Biochemist: The target is murein hydrolase activator NlpD from Betaproteobacteria, possibly a single domain of it.
Target sequence: MAWAWPTEGKMTKGYSDSNKGIEISGRMGQPVLAAGDGKVVYSGAGLRGYGKLIIIKHNKTFLSAYAHNSQLLVKEGQTVKKGQKIAEMGNTDADQVKLHFEIRRYGKPVDPMQYLEHKS
The binder is a nanobody, numbered sequentially along the chain.
Starting design: QVQLQESGGGLVQAGGSLRLSCAASERNSSIYLMGWFRQAPGREREFLAQIYLTVPLDYYAESVKDRTTISRDNAKNTVYLEMNNLNADDTGIYFCAASDIFFAYRESDYQYWGQGTQVTVSS

Co-folded model of the target and the binder:
């Protein structure tokens, strides 16, 4: 599958042993977009440290997670398209306004920079 | 405290199927998922499958995904592992495990373990 960037902004933290995804700074309320087609399997705030969180299952192999949102715009069970607005950026369970974005392959965290399309 | 009890092991014939059950002694709201591992004699314990208790996610080890199904019955606090087309390499001790880490992906992410149930595949 082809992965789109989930939001605009500067990447302030990369994938590492201590960070299971990437972090992108931006403005409160900034659009957060689905990085690919899929089904929303989680939309809520029940996972400590993630704030308001969306998880999308794309296929048998991949899911993506979108953390720290100020507003969730999609519900569990909903089908989404790549590039669809699914949330608004926030700072829930975070020190600053940002998106924390993860890609997981068979549940294992992977470096999203290896999958996201190159910016021109 | 969560305690896990596997059942359904024993002797099975090659080419046959098995269905294992793992009953949890109590529902623990901090447990996000349960999984199955196995250990063949003289080998490291290997991951087989995991299933989430409250969201529709499950994952399988690549080596077994085409003949294995993990499922759950929340009313009984029980998860199941079905495996088809068994061969001698499937002989081992099968363990149920549970995790309070939502994004668990490795053995060290599982905090609760059953005692294991022996599965022996005969020719």
């Amino acid at each position: 599958m082809a992965w789109a960037w989930p939001t605009e902004g500067k990447m302030t933290k990369g994938y590492s042993d201590s960070n299971k995804g990437i972090e992108i700074s931006g403005r409160m309320g900034q659009p957060v977009l689905a990085a690919g087609d899929g089904k929303v399997v989680y939309s809520g705030a029940g996972l400590r440290g993630y704030g308001k969180l969306i998880i999308i299952k794309h296929n048998k192999t991949f899911l993506s997670a979108y953390a720290h949102n100020s507003q969730l715009l999609v519900k569990e069970g909903q089908t989404v398209k790549k590039g669809q607005k699914i949330a608004e950026m926030g700072n829930t369970d975070a020190d600053q306004v940002k998106l924390h974005f993860e890609i997981r392959r068979y549940g294992k965290p992977v470096d999203p920079m290896q999958y996201l399309e190159h910016k021109s | 405290q969560v305690q896990l009890q596997e059942s359904g092991g024993g002797l099975v014939q090659a080419g046959g199927s098995l269905r294992l059950s793992c009953a949890a002694s109590e529902r623990n709201s901090s447990i996000y998922l349960m999984g199955w591992f196995r250990q063949a004699p003289g080998r490291e314990r290997e991951f087989l499958a995991q299933i989430y208790l409250t969201v529709p996610l499950d994952y399988y080890a690549e080596s077994v995904k085409d003949r294995t199904t993990i499922s759950r019955d929340n009313a009984k606090n029980t998860v199941y592992l079905e495996m088809n087309n068994l061969n001698a390499d499937d002989t081992g001790i099968y363990f149920c495990a549970a995790s309070d880490i939502f994004f668990a992906y490795r053995e060290s992410d599982y905090q609760y373990w059953g005692q294991g149930t022996q599965v022996t595949v005969s020719s």
The structures and binding effects we discuss are computed, not measured, so none of them is an experimental finding. The first mutant carries one swap in CDR3, F103→Y. How does it compare with the starting design, our first baseline?

Structural biologist: It is predicted to be strongly harmful, so the baseline stays. In the baseline, the binder's F103 lies against the target's Y50, I55 and R104, and its backbone hydrogen-bonds to R104. With Y103, the model can't place the residue confidently, so its new contacts can't be read. Tyrosine is still aromatic, so the likely problem is the added polar hydroxyl in a spot that held a plain ring.

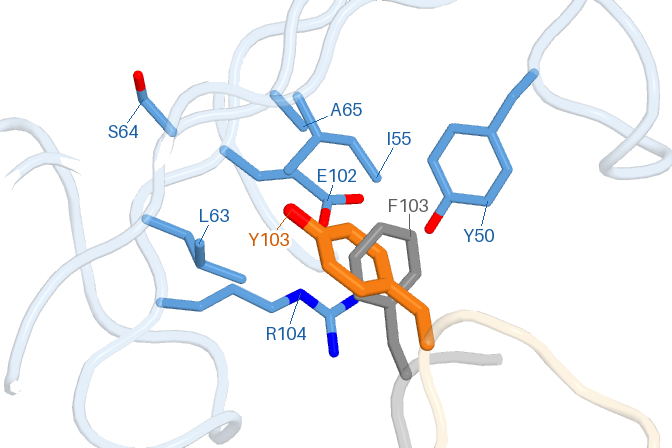
F103→Y beside the target's Y50, I55 and R104, with the old side chain gray, the new one orange and the target's residues blue. The close-ups each come from a single predicted structure, whose polar contacts are dashed; only those that persist from model to model count as bonds in the text.

Biochemist: The next mutant has four swaps: Y32→L in CDR1, P56→I and L57→Y in CDR2, and F103→W in CDR3. What does the model say?

Structural biologist: Predicted binding is greatly reduced, and the baseline is kept. Before the swaps, Y32 sits on the target's L47, P56 on V41, and L57 on V41, K57 and L63, while F103 has the contacts just described. None of the four new residues is placed with confidence. Tryptophan is larger than phenylalanine and may fit poorly, but with four changes at once no single one can be blamed.

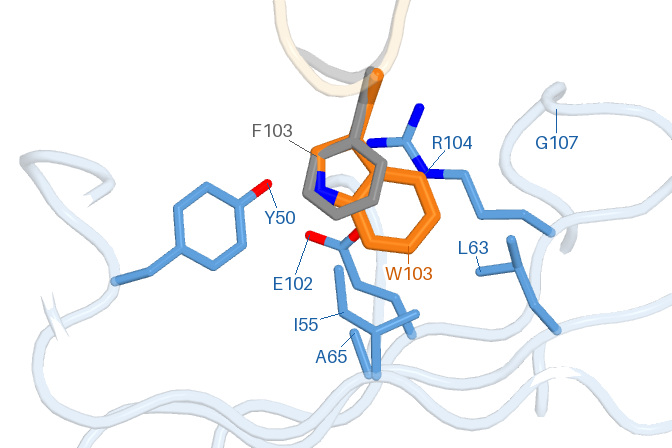
F103→W, drawn with the target's Y50, I55 and R104.

Biochemist: Now a pair, L57→Y with F103→L. Does the smaller, non-aromatic side chain at 103 suit the target?

Structural biologist: This mutant underperforms the baseline in silico by a wide margin, so nothing is carried forward. L57 had been covering the target's V41, K57 and L63, and F103 had been touching Y50, I55 and R104. Neither replacement has a trustworthy position. Leucine is greasy but lacks a ring, which may matter beside Y50, though L57→Y could equally be responsible.

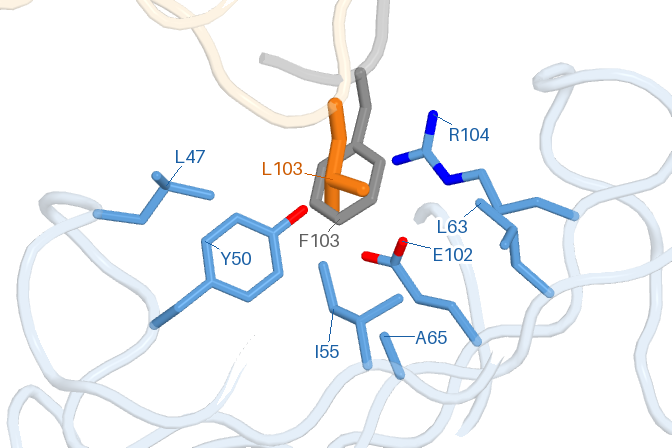
F103→L, drawn with the target's L47, Y50, I55 and R104.

Biochemist: Another set of four: V55→T and L57→G in CDR2, F103→Y and Y105→F in CDR3.

Structural biologist: The modelled interface deteriorates badly, and the baseline is unchanged. V55 was only grazing the target's V41 and Y42, while L57 and F103 had their usual contacts and Y105 rested on K108 and P109. All four new side chains are left without a reliable placement. F103→Y is strongly harmful by itself, which may be enough to explain the result. Glycine also removes the whole L57 side chain, and the effect of Y105→F can't be separated out.

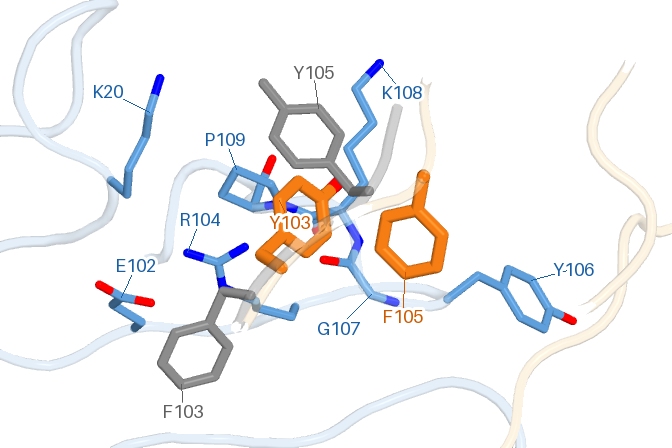
F103→Y and Y105→F laid onto the earlier design's pose, with the target's R104, K108 and P109 among the residues drawn.

Biochemist: Next come I31→V in CDR1 and Y59→N in CDR2. What happens when the large ring at 59 becomes a small amide?

Structural biologist: The pair is predicted to be helpful, and this mutant becomes the baseline. Residue 31 has no steady contact with the target before or after. Y59 lay against the target's Y106 and G107, and N59 still does. Nearby, the backbone of the binder's D58 gains a hydrogen bond to the target's K57, while L57 loses its contact with V41. A compact polar side chain seems to suit this spot, but the two swaps were not tested apart.

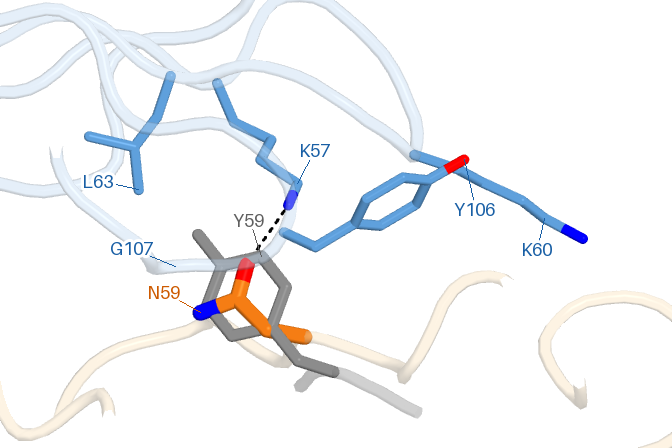
Y59→N, drawn with the target's K57, Y106 and G107.

Biochemist: On that new baseline, Y32→T is tried alone in CDR1.

Structural biologist: It is predicted to be strongly harmful, and the baseline holds. Y32 covers the target's L47 with its aromatic ring. Threonine is much smaller and more polar, so it probably can't cover that leucine as well, and the model gives it no dependable position.

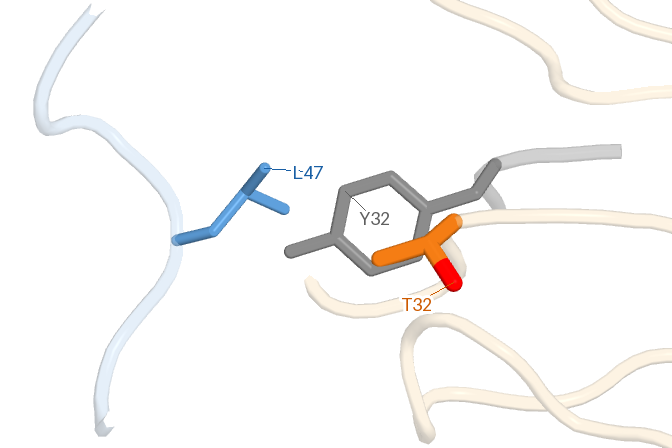
Y32→T, drawn with the target's L47.

Biochemist: Y105→D in CDR3 puts an acid near the target's K108. Could charge attraction make up for the lost ring?

Structural biologist: Apparently not: predicted binding is greatly reduced, and the swap is dropped. Y105 rests on the target's K108 and P109, whereas D105 has no confident placement. The likely cost is the broad aromatic surface, which a short charged side chain can't replace.

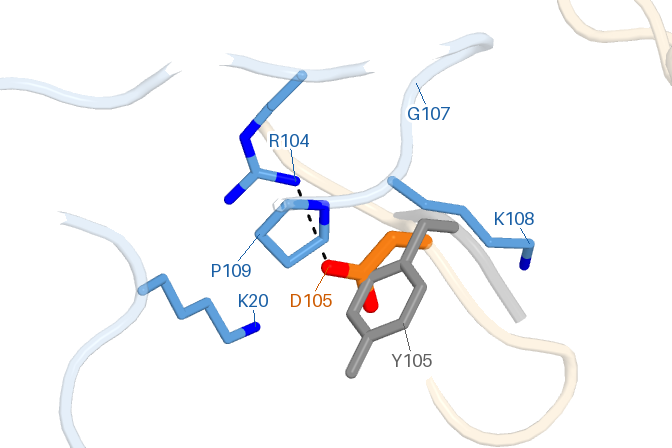
Y105→D, drawn with the target's K108 and P109.

Biochemist: V55→I in CDR2 adds a single methylene group. Is that enough to matter?

Structural biologist: Yes, the mutant outperforms the baseline in silico by a large margin and replaces it. V55 only skimmed the target's V41, Y42 and E76, while I55 makes a firmer contact with Y42. The binder's L57 also regains its contact with V41. The extra greasy bulk probably helps cover this patch.

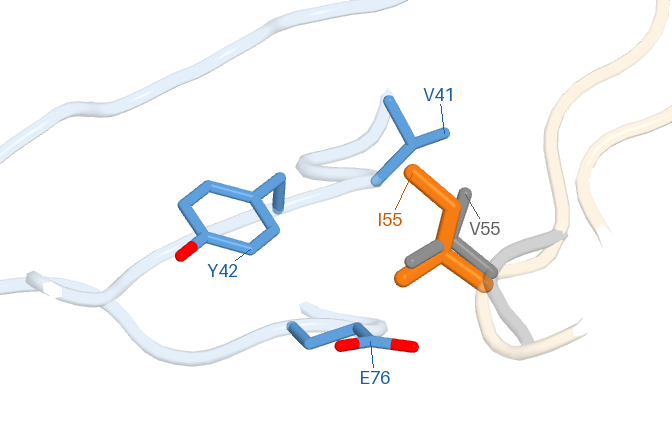
V55→I, drawn with the target's V41, Y42 and E76.

Biochemist: Two CDR3 swaps follow, F102→L and Y105→R.

Structural biologist: Together they are predicted to be strongly harmful, so the baseline remains. F102 had been in contact with the target's L47 and I55, and Y105 with K108 and P109. The model is sure of neither new side chain. Arginine brings a positive charge close to the target's K108, which may repel it, but the loss of the F102 ring could matter as much.

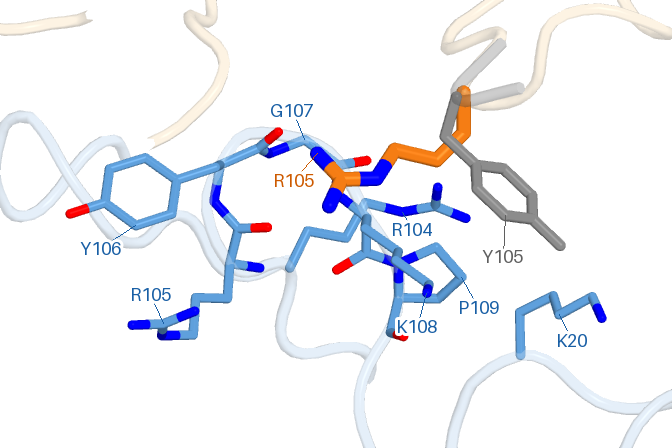
Y105→R laid onto the earlier design's pose, with the target's R104, K108 and P109 among the residues drawn.

Biochemist: D58→E in CDR2 is paired with D109→Q in CDR3. The first keeps its charge; the second loses it.

Structural biologist: The modelled interface deteriorates sharply, and neither swap is kept. The D58 backbone had a hydrogen bond to the target's K57, but E58 only brushes that lysine. Binder residues P56 and L57 also lose their contacts with E76 and V41. Residue 109 has no steady contact in either version. The lost contacts fit the result, but they don't show which swap caused it.

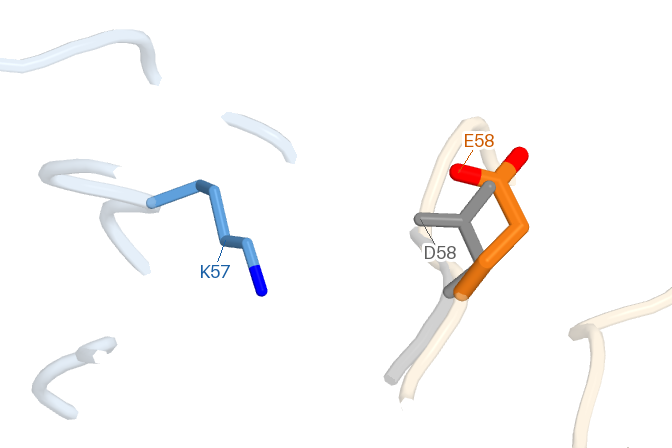
D58→E, drawn with the target's K57.

Biochemist: Next, Y32→L in CDR1 and F102→M in CDR3 replace two aromatic rings with flexible, greasy chains.

Structural biologist: Predicted binding drops heavily, and the baseline survives. Y32 touched the target's L47, but L32 has no lasting contact. F102 covered L47 and I55, and M102 keeps only L47. Greasiness alone seems a poor substitute for aromatic rings here, though the pair doesn't reveal which loss weighs more.

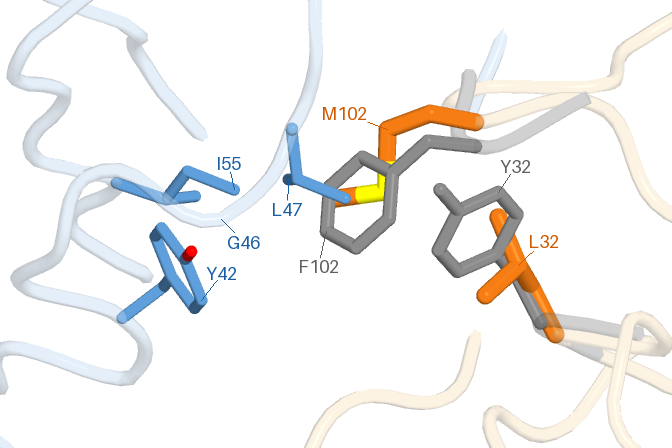
Y32→L and F102→M, drawn with the target's L47 and I55.

Biochemist: In CDR2, I55→A is combined with N59→D.

Structural biologist: This mutant is far behind the baseline in silico and is set aside. I55 was in contact with the target's Y42, and N59 with Y106 and G107; both replacements lack a confident position. Alanine gives up most of the greasy bulk at 55, while aspartate adds a negative charge at 59. Either could be at fault.

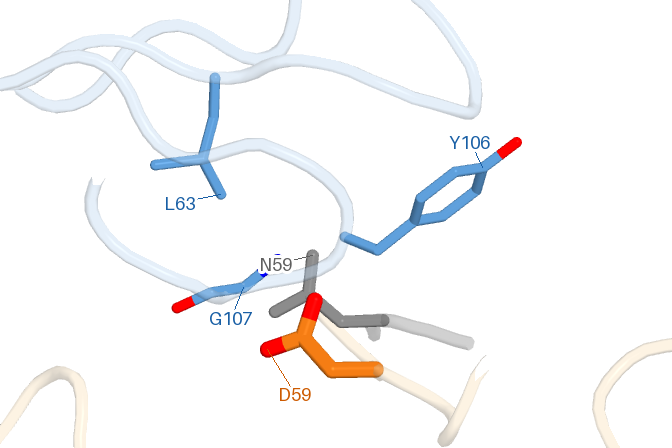
N59→D, drawn with the target's L63, Y106 and G107.

Biochemist: I55→N tests that CDR2 position alone, with a polar side chain.

Structural biologist: It is predicted to be strongly harmful, and isoleucine stays. I55 had a firm contact with the target's Y42, while N55 merely grazes V41, Y42 and E76. A polar amide is probably a poor match for a place where greasy bulk was favored.

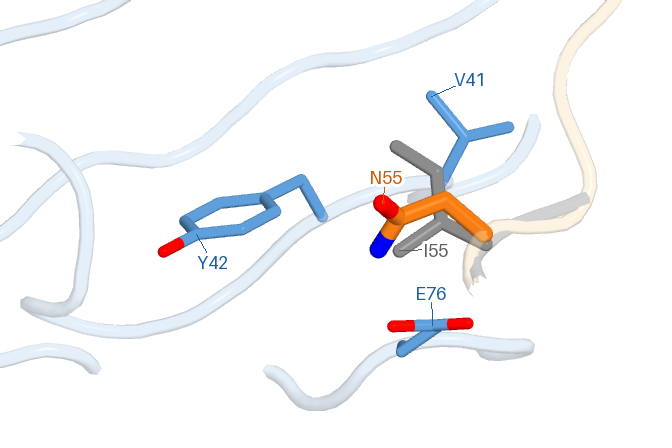
I55→N, drawn with the target's V41, Y42 and E76.

Biochemist: L57→Y has appeared only in combinations so far. How does it do by itself?

Structural biologist: Predicted binding is greatly reduced, so L57 remains in the baseline. Yet Y57 touches the same target residues as L57 did: V41, K57 and L63. The contacts therefore don't explain the drop. The tyrosine's larger size or its polar hydroxyl may be unwelcome, but that is a guess.

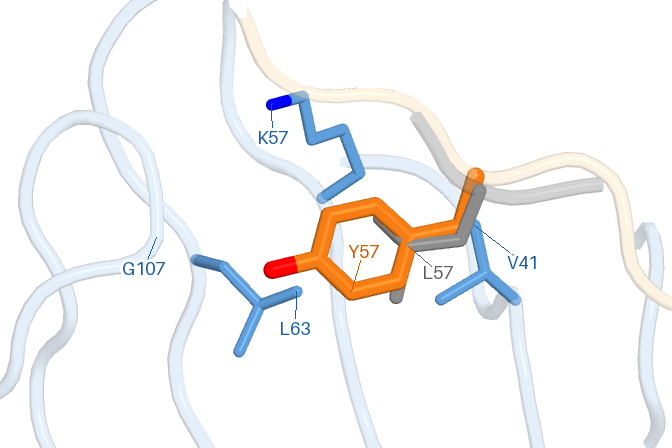
L57→Y, drawn with the target's V41, K57 and L63.

Biochemist: Four swaps now: N28→S in CDR1, D58→E in CDR2, and D100→R and Q111→N in CDR3. D58→E returns without D109→Q.

Structural biologist: The set is predicted to be helpful, and all four swaps join the baseline. Again the D58 backbone hydrogen bond to the target's K57 gives way to a glancing contact from E58. Residues 28, 100 and 111 have no steady contact before or after. The contacts don't account for the gain, and no one swap can claim it. The result does show that E58 can be accommodated in a better-ranked design.

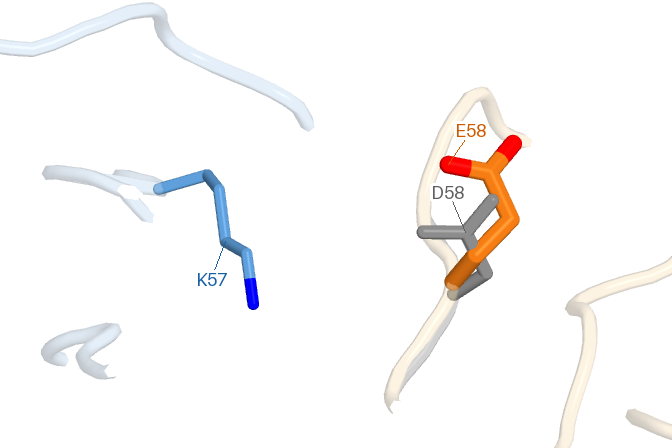
D58→E, drawn with the target's K57.

Biochemist: On this baseline, I55→Y in CDR2 is joined by F103→K in CDR3.

Structural biologist: The pair is predicted to be strongly harmful and is not carried forward. In this baseline I55 only skims the target's V41, Y42 and E76, while F103 still meets Y50, I55 and R104. Neither new residue is placed reliably. Lysine swaps a greasy ring for a positive charge near the target's R104, a plausible source of trouble, though I55→Y may contribute.

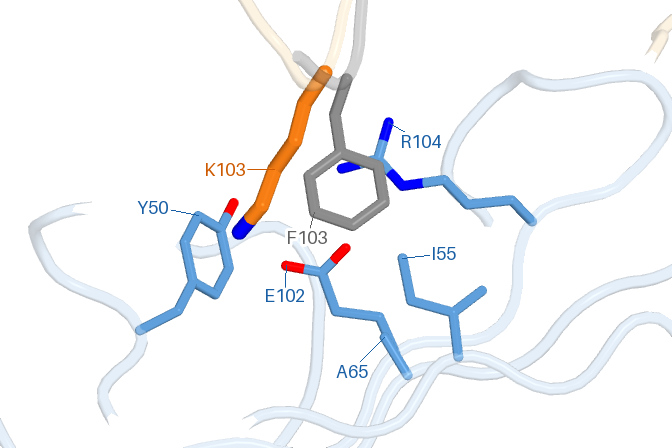
F103→K laid onto the earlier design's pose, with the target's Y50, I55 and R104 among the residues drawn.

Biochemist: And F103→H alone, which keeps an aromatic ring but makes it smaller and more polar?

Structural biologist: It underperforms the baseline by a wide margin in silico, so F103 is retained. The contacts with the target's Y50, I55 and R104 are replaced by a placement the model doesn't trust. As with tyrosine, an aromatic ring with added polarity seems not to be enough.

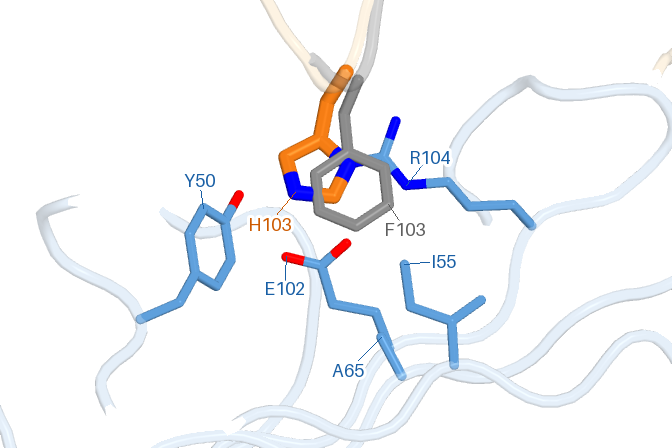
F103→H laid onto the earlier design's pose, with the target's Y50, I55 and R104 among the residues drawn.

Biochemist: So which sequence comes out best overall?

Structural biologist: The baseline as it now stands, with N28→S, I31→V, V55→I, D58→E, Y59→N, D100→R and Q111→N. It is predicted to be far better than the starting design, and its modelled interface is confident.
Final design: QVQLQESGGGLVQAGGSLRLSCAASERSSSVYLMGWFRQAPGREREFLAQIYLTIPLENYAESVKDRTTISRDNAKNTVYLEMNNLNADDTGIYFCAASRIFFAYRESDYNYWGQGTQVTVSS

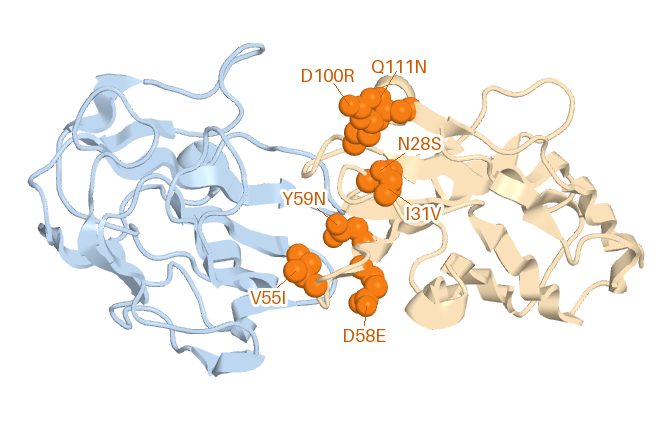
The whole final complex, with the target pale blue, the binder pale orange and the side chains that differ from the start shown as orange spheres.

Biochemist: What does this target want from a binder?

Structural biologist: The predictions favor an aromatic, mostly greasy CDR3 tip. F103 is the most thoroughly tested position: tyrosine and histidine each fail alone, and tryptophan, leucine and lysine fail in company. Keep phenylalanine there, against the target's Y50, I55 and R104. Keep F102 over L47 and I55 too, though its replacements were only tried alongside other swaps.

Y32 should stay aromatic over L47, since threonine alone is strongly harmful in the model. Y105 suits K108 and P109; avoid aspartate there, and be wary of arginine, which was tested only in a pair.

In CDR2, position 55 favors isoleucine over valine and rejects asparagine, so use branched, greasy bulk. Keep leucine at 57, even though the contacts don't show why tyrosine fails. Asparagine looks good at 59, where it touches Y106 and G107 and, in the final model, hydrogen-bonds to K57. Its benefit was never separated from that of I31→V. Position 58 accepts glutamate in one combination but not in another, so that lesson stays open.

Finally, the binder's framework residue E62 forms a modelled salt bridge with the target's R105, and K65 lies against Y106. Neither was varied, so keeping them is the cautious choice.